# Mutations in a helical minibinder against an HxlR-type HTH protein

Target, an HTH hxlR-type domain-containing protein: MEVGTQAASAEWQGISDAFNTQCPARELLEHITGRWGILIMAALGAGPRRFSELHATIGGISEKMLSQTLRTLVRDGIVSRTVEPTTPPRVSYELTALGQGLTESMQHFLNWMRQHTPEVVAAQRRYDRQR

Starting binder, 81 residues: GLSPAERELELRRRLFYEALAKLMEVLFNFQDALERVAKAKRAGKESKSDEEAERRAWEIVKKAHKEYRKALDEYERAKRQ

A model of the two together, with the target as the first chain:
């Protein structure tokens, strides 16, 4: 075993990963701001829901798309999928603690936007007058 | 300046972010309505007016989301040009 060759391979792999590494925060942002993520999270703000309840509440989403988006949000740790061993088994979805924290952070962000947008507009007007 | 394609992309980008901002605003209002219902329920003071306001706020969210989806599709189409 060549120690130098292994070390060089590990370092190159790290460099290659950095150049090809997706930005996890950007990917999460895309999942949240995509076609259905934000609406699904909003619907789950009212508590746990079964798949059919979500489908009916949201409206206009296909079952395929709802399933895909839920799977993505579960993979992100934002939504949890729970199976109760009833007859038939009951599957439900709900926001995790992480998902609830994300929702709260978004509420704080929106509140900041509401409070400070006039200030931002004033600054934009000042900048534009200098041109 | 900008070519016609570049102008179209800039327009669709602007409209997309405007639709996103509107969606976020109405989502904030829905969360407020939802919390009002939850707070009243915890206090044993459920009201039909609070529940109706929540349902109305949800319909507004769905409408804004429909416009958001349209703007998203148009923006993505413009990026491919």

The site was mostly helical. Its middle was a nonpolar stretch of the target formed by I38, L39, A42, A43, G45 and A46, with M106, Q107 and L110 alongside on another helix. The target's G34, R35 and W36 made up one border, and its T57, I58 and G59 another. Helix 1 of the binder lay against the central stretch and the region around target L110, while helix 2 ran from target I58 toward target R35.

All structures and binding effects described here came from model predictions, and experiments might show something different.

## Round 1: D73K

D73K made predicted binding much weaker than that of the starting design. On helix 2, the binder's D73 had formed a salt bridge with target R35. Lysine removed that pairing and would have placed a positive charge beside the arginine, a likely reason for the loss. The variant could not be placed reliably on the target, so its own contacts remained unknown.

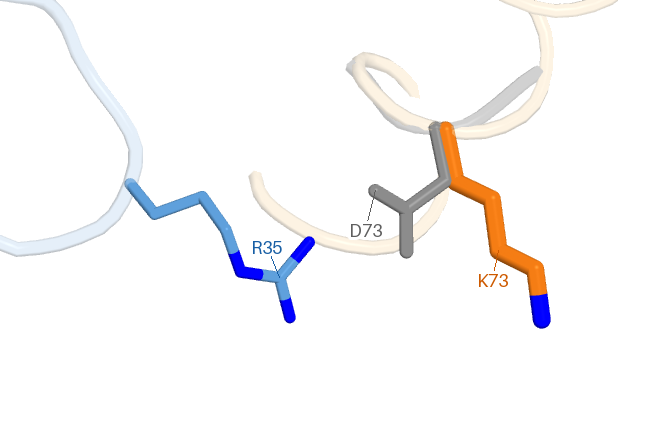
D73K laid onto the earlier design's pose, with the old side chain in gray, the new one in orange and target R35 in blue. Dashes in these pictures mark polar contacts in a single prediction; a bond that most other predictions lack is treated as absent in the text.

## Round 2: H65L

With H65L, predicted affinity fell sharply. The binder's H65 had done two jobs, hydrogen bonding to the backbone of target R35 and resting its ring against target W36 and L39. Leucine offered nonpolar surface, but its side chain could not make the hydrogen bond. No trustworthy pose emerged, so the idea that a target backbone group had been left without a partner was an inference from the starting structure.

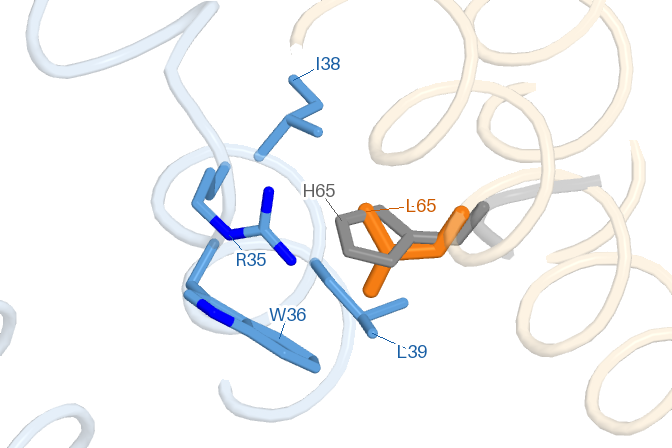
H65L superimposed on the earlier pose, beside target R35, W36, I38 and L39.

## Round 3: W58R + R69D

The double mutant W58R + R69D was predicted to bind far worse, and its position on the target was uncertain. The binder's W58 had covered target L39, A43, T57 and I58 and hydrogen bonded to the T57 backbone. A flexible, charged arginine was probably a poor replacement for an indole on that largely nonpolar patch.

The binder's R69 had leaned on target R35 and W36, with its charge close to the like charge of R35. Aspartate looked reasonable there on electrostatic grounds, but its effect could not be separated from the loss of the tryptophan.

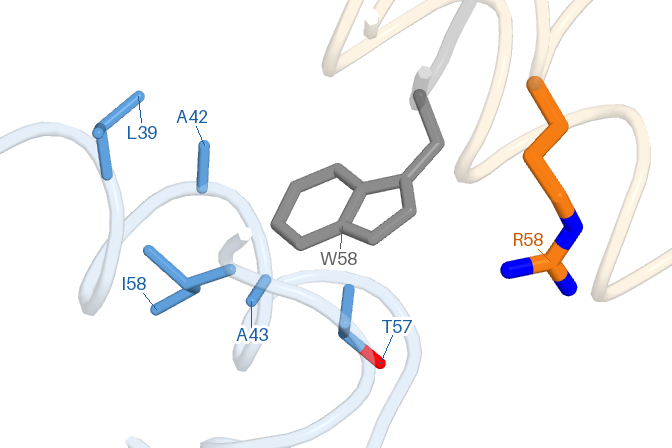
W58R with target L39, A42, A43, T57 and I58.

## Round 4: W58K + H65Q

The modelled interface deteriorated severely with W58K + H65Q. Both of the original binder rings had touched target L39, and each had hydrogen bonded to the target backbone. Lysine and glutamine can also donate hydrogen bonds, but they lack the rigid aromatic faces that may have held those bonds in position. With no dependable pose and both positions changed at once, neither mutation could be singled out.

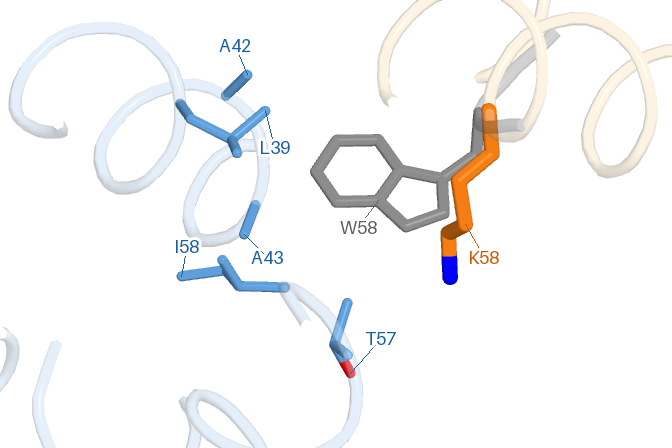
W58K placed on the earlier pose, among target L39, A42, A43, T57 and I58.

## Round 5: H65F

H65F was expected to reduce affinity greatly, and it yielded no well-defined complex. Phenylalanine kept a flat ring that could in principle lie against target W36 and L39, but it was larger than histidine and had no nitrogen to bond with the backbone of target R35. Taken with H65L, this suggested that nonpolar contact alone was insufficient at binder position 65, and that histidine's polarity, its exact shape or both mattered.

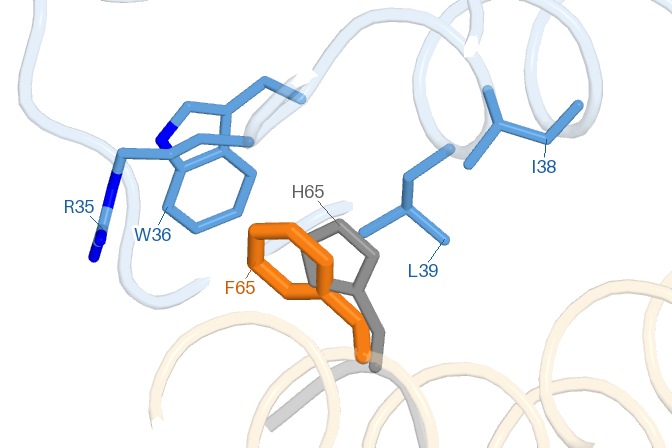
H65F overlaid on the earlier pose, with target R35, W36, I38 and L39.

## Round 6: K62V

Predicted binding was much weaker after K62V. The binder's K62 had only grazed target T57 and I58, and the variant had no reliable placement, so the contacts did not explain a loss this large. One possibility was that valine, being β-branched and a poorer helix former, disturbed helix 2 between the binder's W58 and H65.

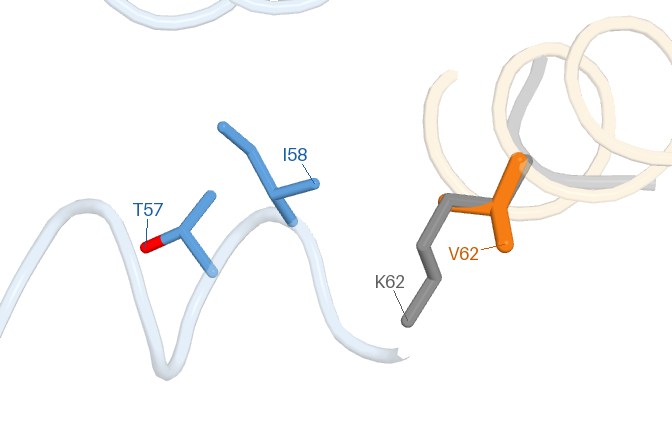
K62V set onto the earlier pose, near target T57 and I58.

## Round 7: W58T + H65V

Predicted affinity dropped steeply with W58T + H65V, and the binding geometry was left unresolved. Threonine was probably too short to span the patch from target L39 to I58 as tryptophan had, and valine could not reproduce histidine's hydrogen bond to the backbone of target R35. Both new residues were also β-branched, which may have cost helix 2 some stability. Any of these effects could have contributed.

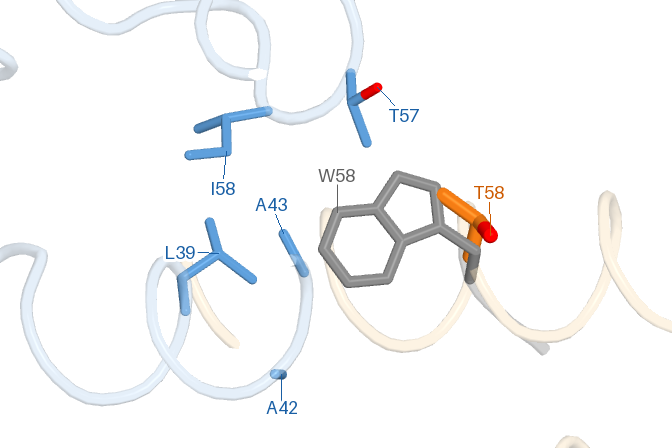
W58T laid onto the earlier pose, facing target L39, A42, A43, T57 and I58.

## Round 8: M24N + Y68W

M24N + Y68W was predicted to bind far worse, leaving the starting design as the running best. On helix 1, the binder's M24 had nestled against target M106 and L110, a greasy surface ill suited to a short, polar asparagine. On helix 2, Y68 had hydrogen bonded to the backbone of target T33 and G34, and tryptophan replaced its phenol with a bulkier ring lacking the hydroxyl. Either change could have been costly, and there was no credible pose to help distinguish them.

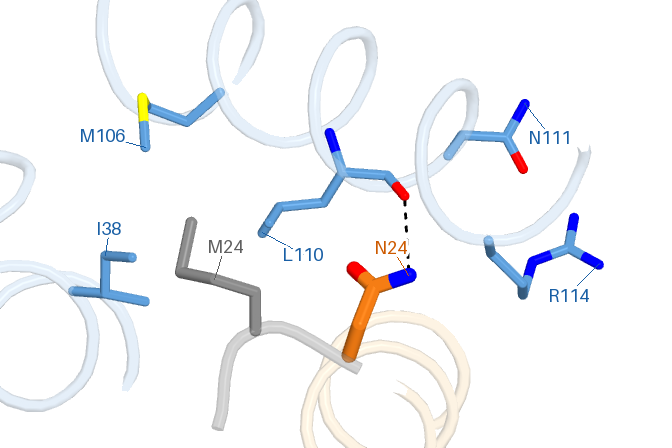
M24N with target I38, M106, L110, N111 and R114.

## Round 9: L27A

L27A improved the modelled interface and became the running best. The binder's L27 had pressed against target I38, whereas alanine only skimmed target I38, L39 and A42.

Contacts also shifted elsewhere. The binder's L20 reached target T33, and its F28 gained target T103 and M106. Meanwhile, binder W58 lost contact with target L39 and A43, along with its hydrogen bond to the T57 backbone. A plausible reading was that leucine had propped helix 1 away from the target, and that a smaller side chain let the helix settle at some cost to helix 2.

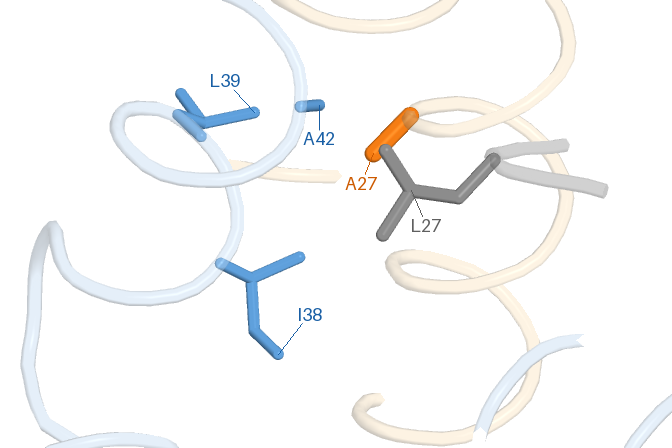
L27A opposite target I38, L39 and A42.

## Round 10: R69S

Adding R69S to the L27A design made predicted binding much stronger. The binder's R69 had held a positive charge close to target R35, and serine replaced that encounter with a hydrogen bond to the same arginine. The gain probably reflected relief of repulsion together with a small polar partner for R35, although the share of each was unknown. R69S was carried forward with L27A.

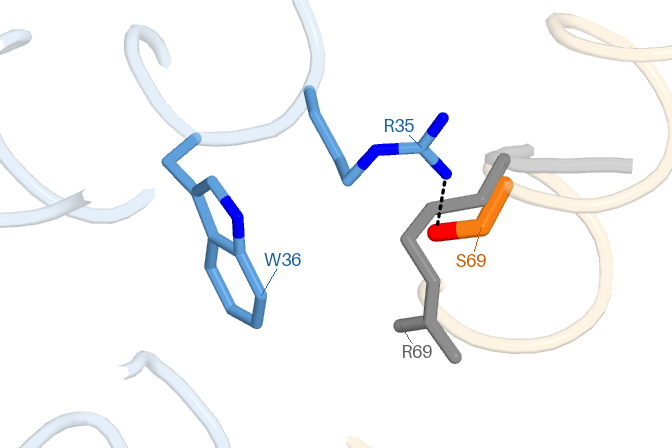
R69S next to target R35 and W36.

## Round 11: A21L + F30W

Predicted affinity rose with A21L + F30W, and both mutations joined the running best. The binder's F30 had contacted target T57, and the larger tryptophan kept that contact while extending over target A42 and A43. Alanines leave a shallow nonpolar surface that a broad ring can cover well. Binder W58 also recovered its contact with target L39.

At binder position 21, alanine had brushed target L110, and leucine made only glancing contact with F109 and L110. The contacts changed more at position 30, but neither mutation was tried alone, so the gain belonged to the pair.

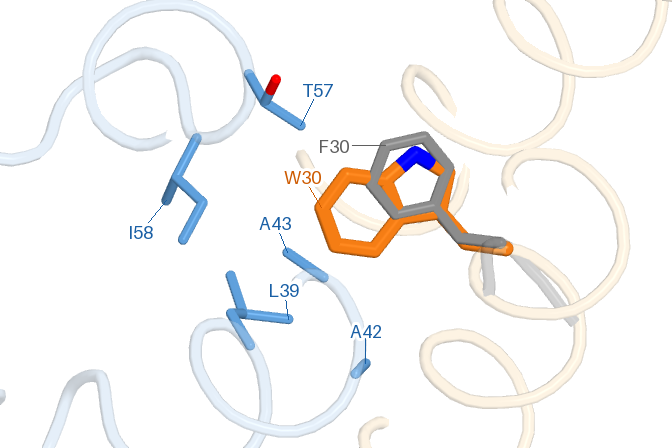
F30W with target L39, A42, A43, T57 and I58.

## Round 12: R13K

R13K left predicted binding essentially unchanged and was not kept. Neither arginine nor lysine at this helix 1 position made a lasting contact with the target. The swap preserved both the charge and a long, flexible side chain, so there was little for the interface to respond to.

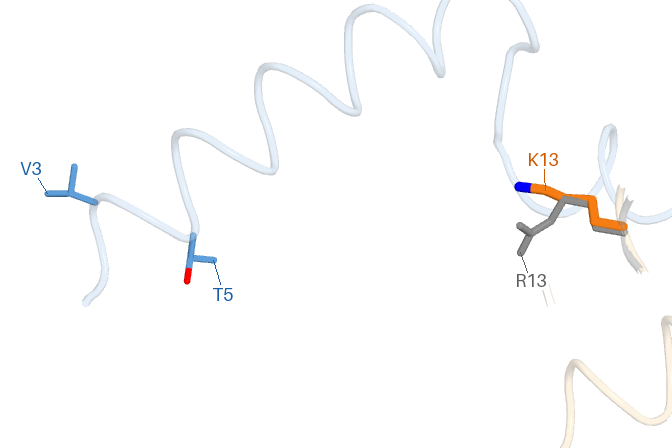
R13K shown with target V3 and T5.

## Round 13: L21Y

The L21Y variant was predicted to bind about as well as the running best. Tyrosine lay against target L110 and M113, where leucine had only just reached F109 and L110, but the binder's L23 lost its contact with target I38. Extra contact at the rim may have been offset by that loss nearer the middle. Leucine stayed at position 21.

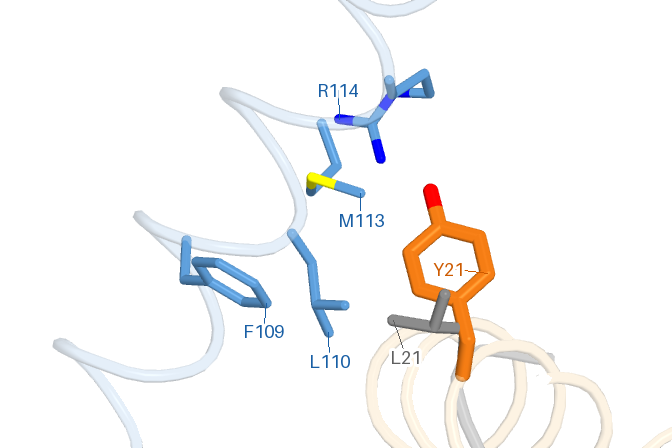
L21Y beside target F109, L110, M113 and R114.

## Round 14: E10Q + R13E

Predicted affinity held steady with E10Q + R13E, and the running best stood. The pair removed a negative charge at binder position 10 and reversed the charge at position 13. Neither position engaged the target consistently before or after, which probably explained why charge mattered so much less here than beside target R35.

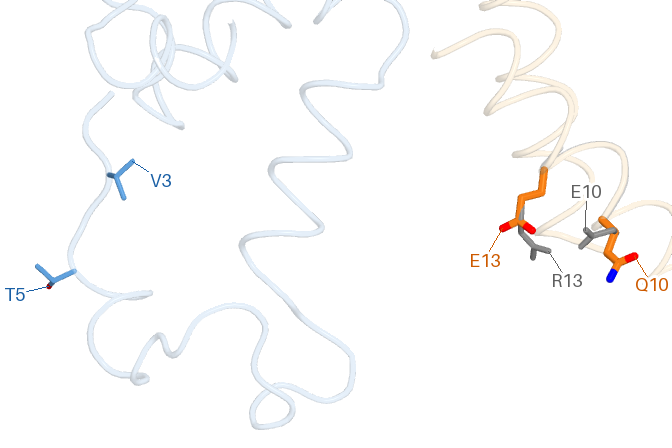
E10Q + R13E shown with target V3 and T5.

## Round 15: S69N + L72M

S69N + L72M made no appreciable difference to predicted binding and was not carried forward. At binder position 69, serine's hydrogen bond to target R35 gave way to a faint contact from asparagine. At position 72, methionine rested on target G34 and R35 just as leucine had.

The tolerance for losing that hydrogen bond hinted that much of the benefit of R69S had come from removing the arginine. Compensation by the methionine could not be excluded, however.

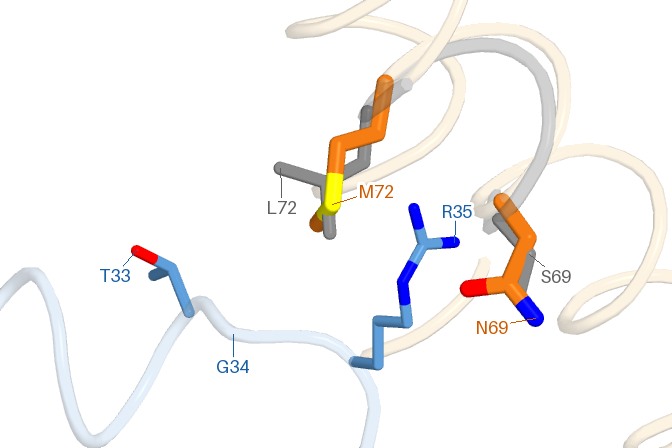
S69N + L72M alongside target T33, G34 and R35.

## Round 16: Q31H + E35L

With Q31H + E35L, the modelled interface deteriorated, and the running best was retained. Locally the changes looked harmless. Histidine at binder position 31 kept glutamine's contacts with target A42 and G45 and added a hydrogen bond to the A42 backbone, while leucine at position 35 met target A46 as glutamate had.

Elsewhere, the binder's L23 came away from target I38, and its L34 from target A43 and A46. The new side chains may have shifted helix 1 enough to lose more in packing than the hydrogen bond returned, though neither was tested separately.

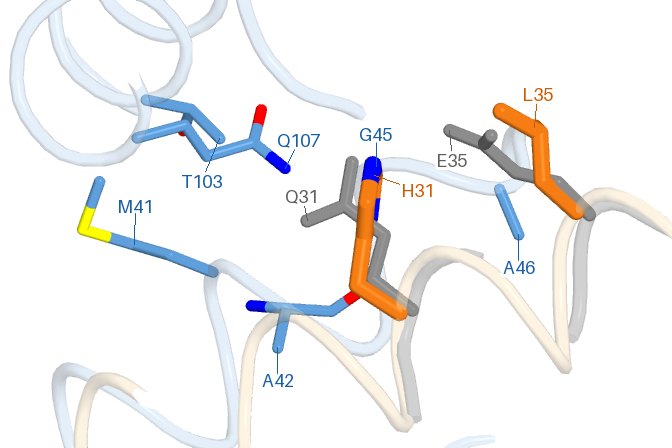
Q31H + E35L with target M41, A42, G45, A46, T103 and Q107.

## Round 17: E10A

E10A was expected to leave affinity about where it was, and it was not adopted. Neither glutamate nor alanine at binder position 10 had a persistent partner on the target. This agreed with the other changes tried at positions 10 and 13, which appeared to lie outside the working interface.

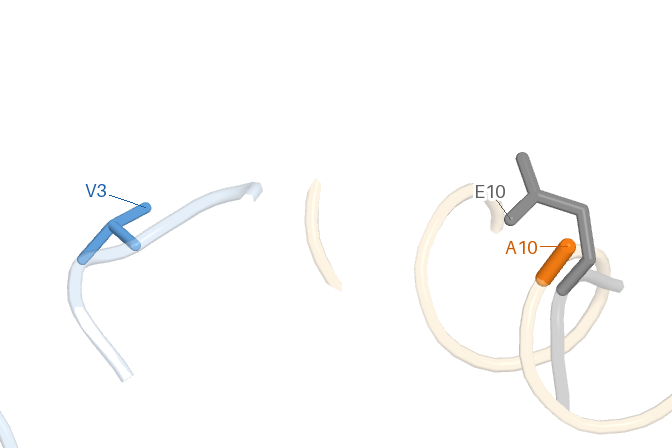
E10A shown with target V3.

## The overall best: A21L + L27A + F30W + R69S

Sequence of the best design: GLSPAERELELRRRLFYEALLKLMEVAFNWQDALERVAKAKRAGKESKSDEEAERRAWEIVKKAHKEYSKALDEYERAKRQ

This design carried L27A from round 9, R69S from round 10 and A21L + F30W from round 11. It was predicted to bind far better than the start, and its interface was modelled with confidence.

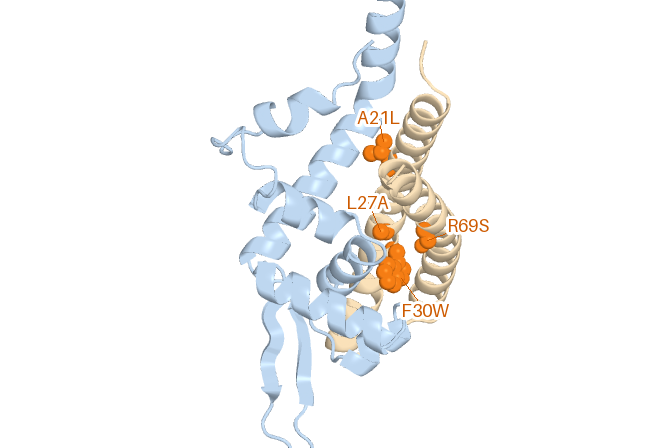
The whole final complex, with the target in pale blue, the binder in pale orange and the side chains that differ from the start as orange spheres.

## What this target wanted from a binder

Around the target's T33 to W36 segment, the predictions favored precisely placed polar groups. The binder's H65 bonded to the backbone of target R35, and its Y68 to the backbone of T33 and G34. Target R35 also received a salt bridge from binder D73, a hydrogen bond from S69 and nonpolar contact from L72. A small, neutral polar residue suited position 69, and asparagine there was tolerated together with methionine at 72.

Across the rest of the site, they favored nonpolar side chains matched to the available room. Binder W30 and W58, helped by L34 and V61, covered the surface spanning target L39, A42, A43, T57 and I58. Binder L23 and M24 met target I38, and M24 and F28 covered target M106 and L110. Alanine was preferred to leucine at binder position 27, whereas position 21 accepted leucine or tyrosine, and positions 10 and 13 tolerated every change tried.

The predictions argued against positive charge at binder positions 69 and 73, nonpolar replacements for H65, and valine at 62. Replacing W58, M24, Y68, Q31 or E35 of the binder also called for caution, although that evidence came only from paired mutations. Overall, they favored a binder that satisfied target R35 and the nearby backbone, laid broad rings over the shallow nonpolar surface, and stayed small at position 27, opposite target I38.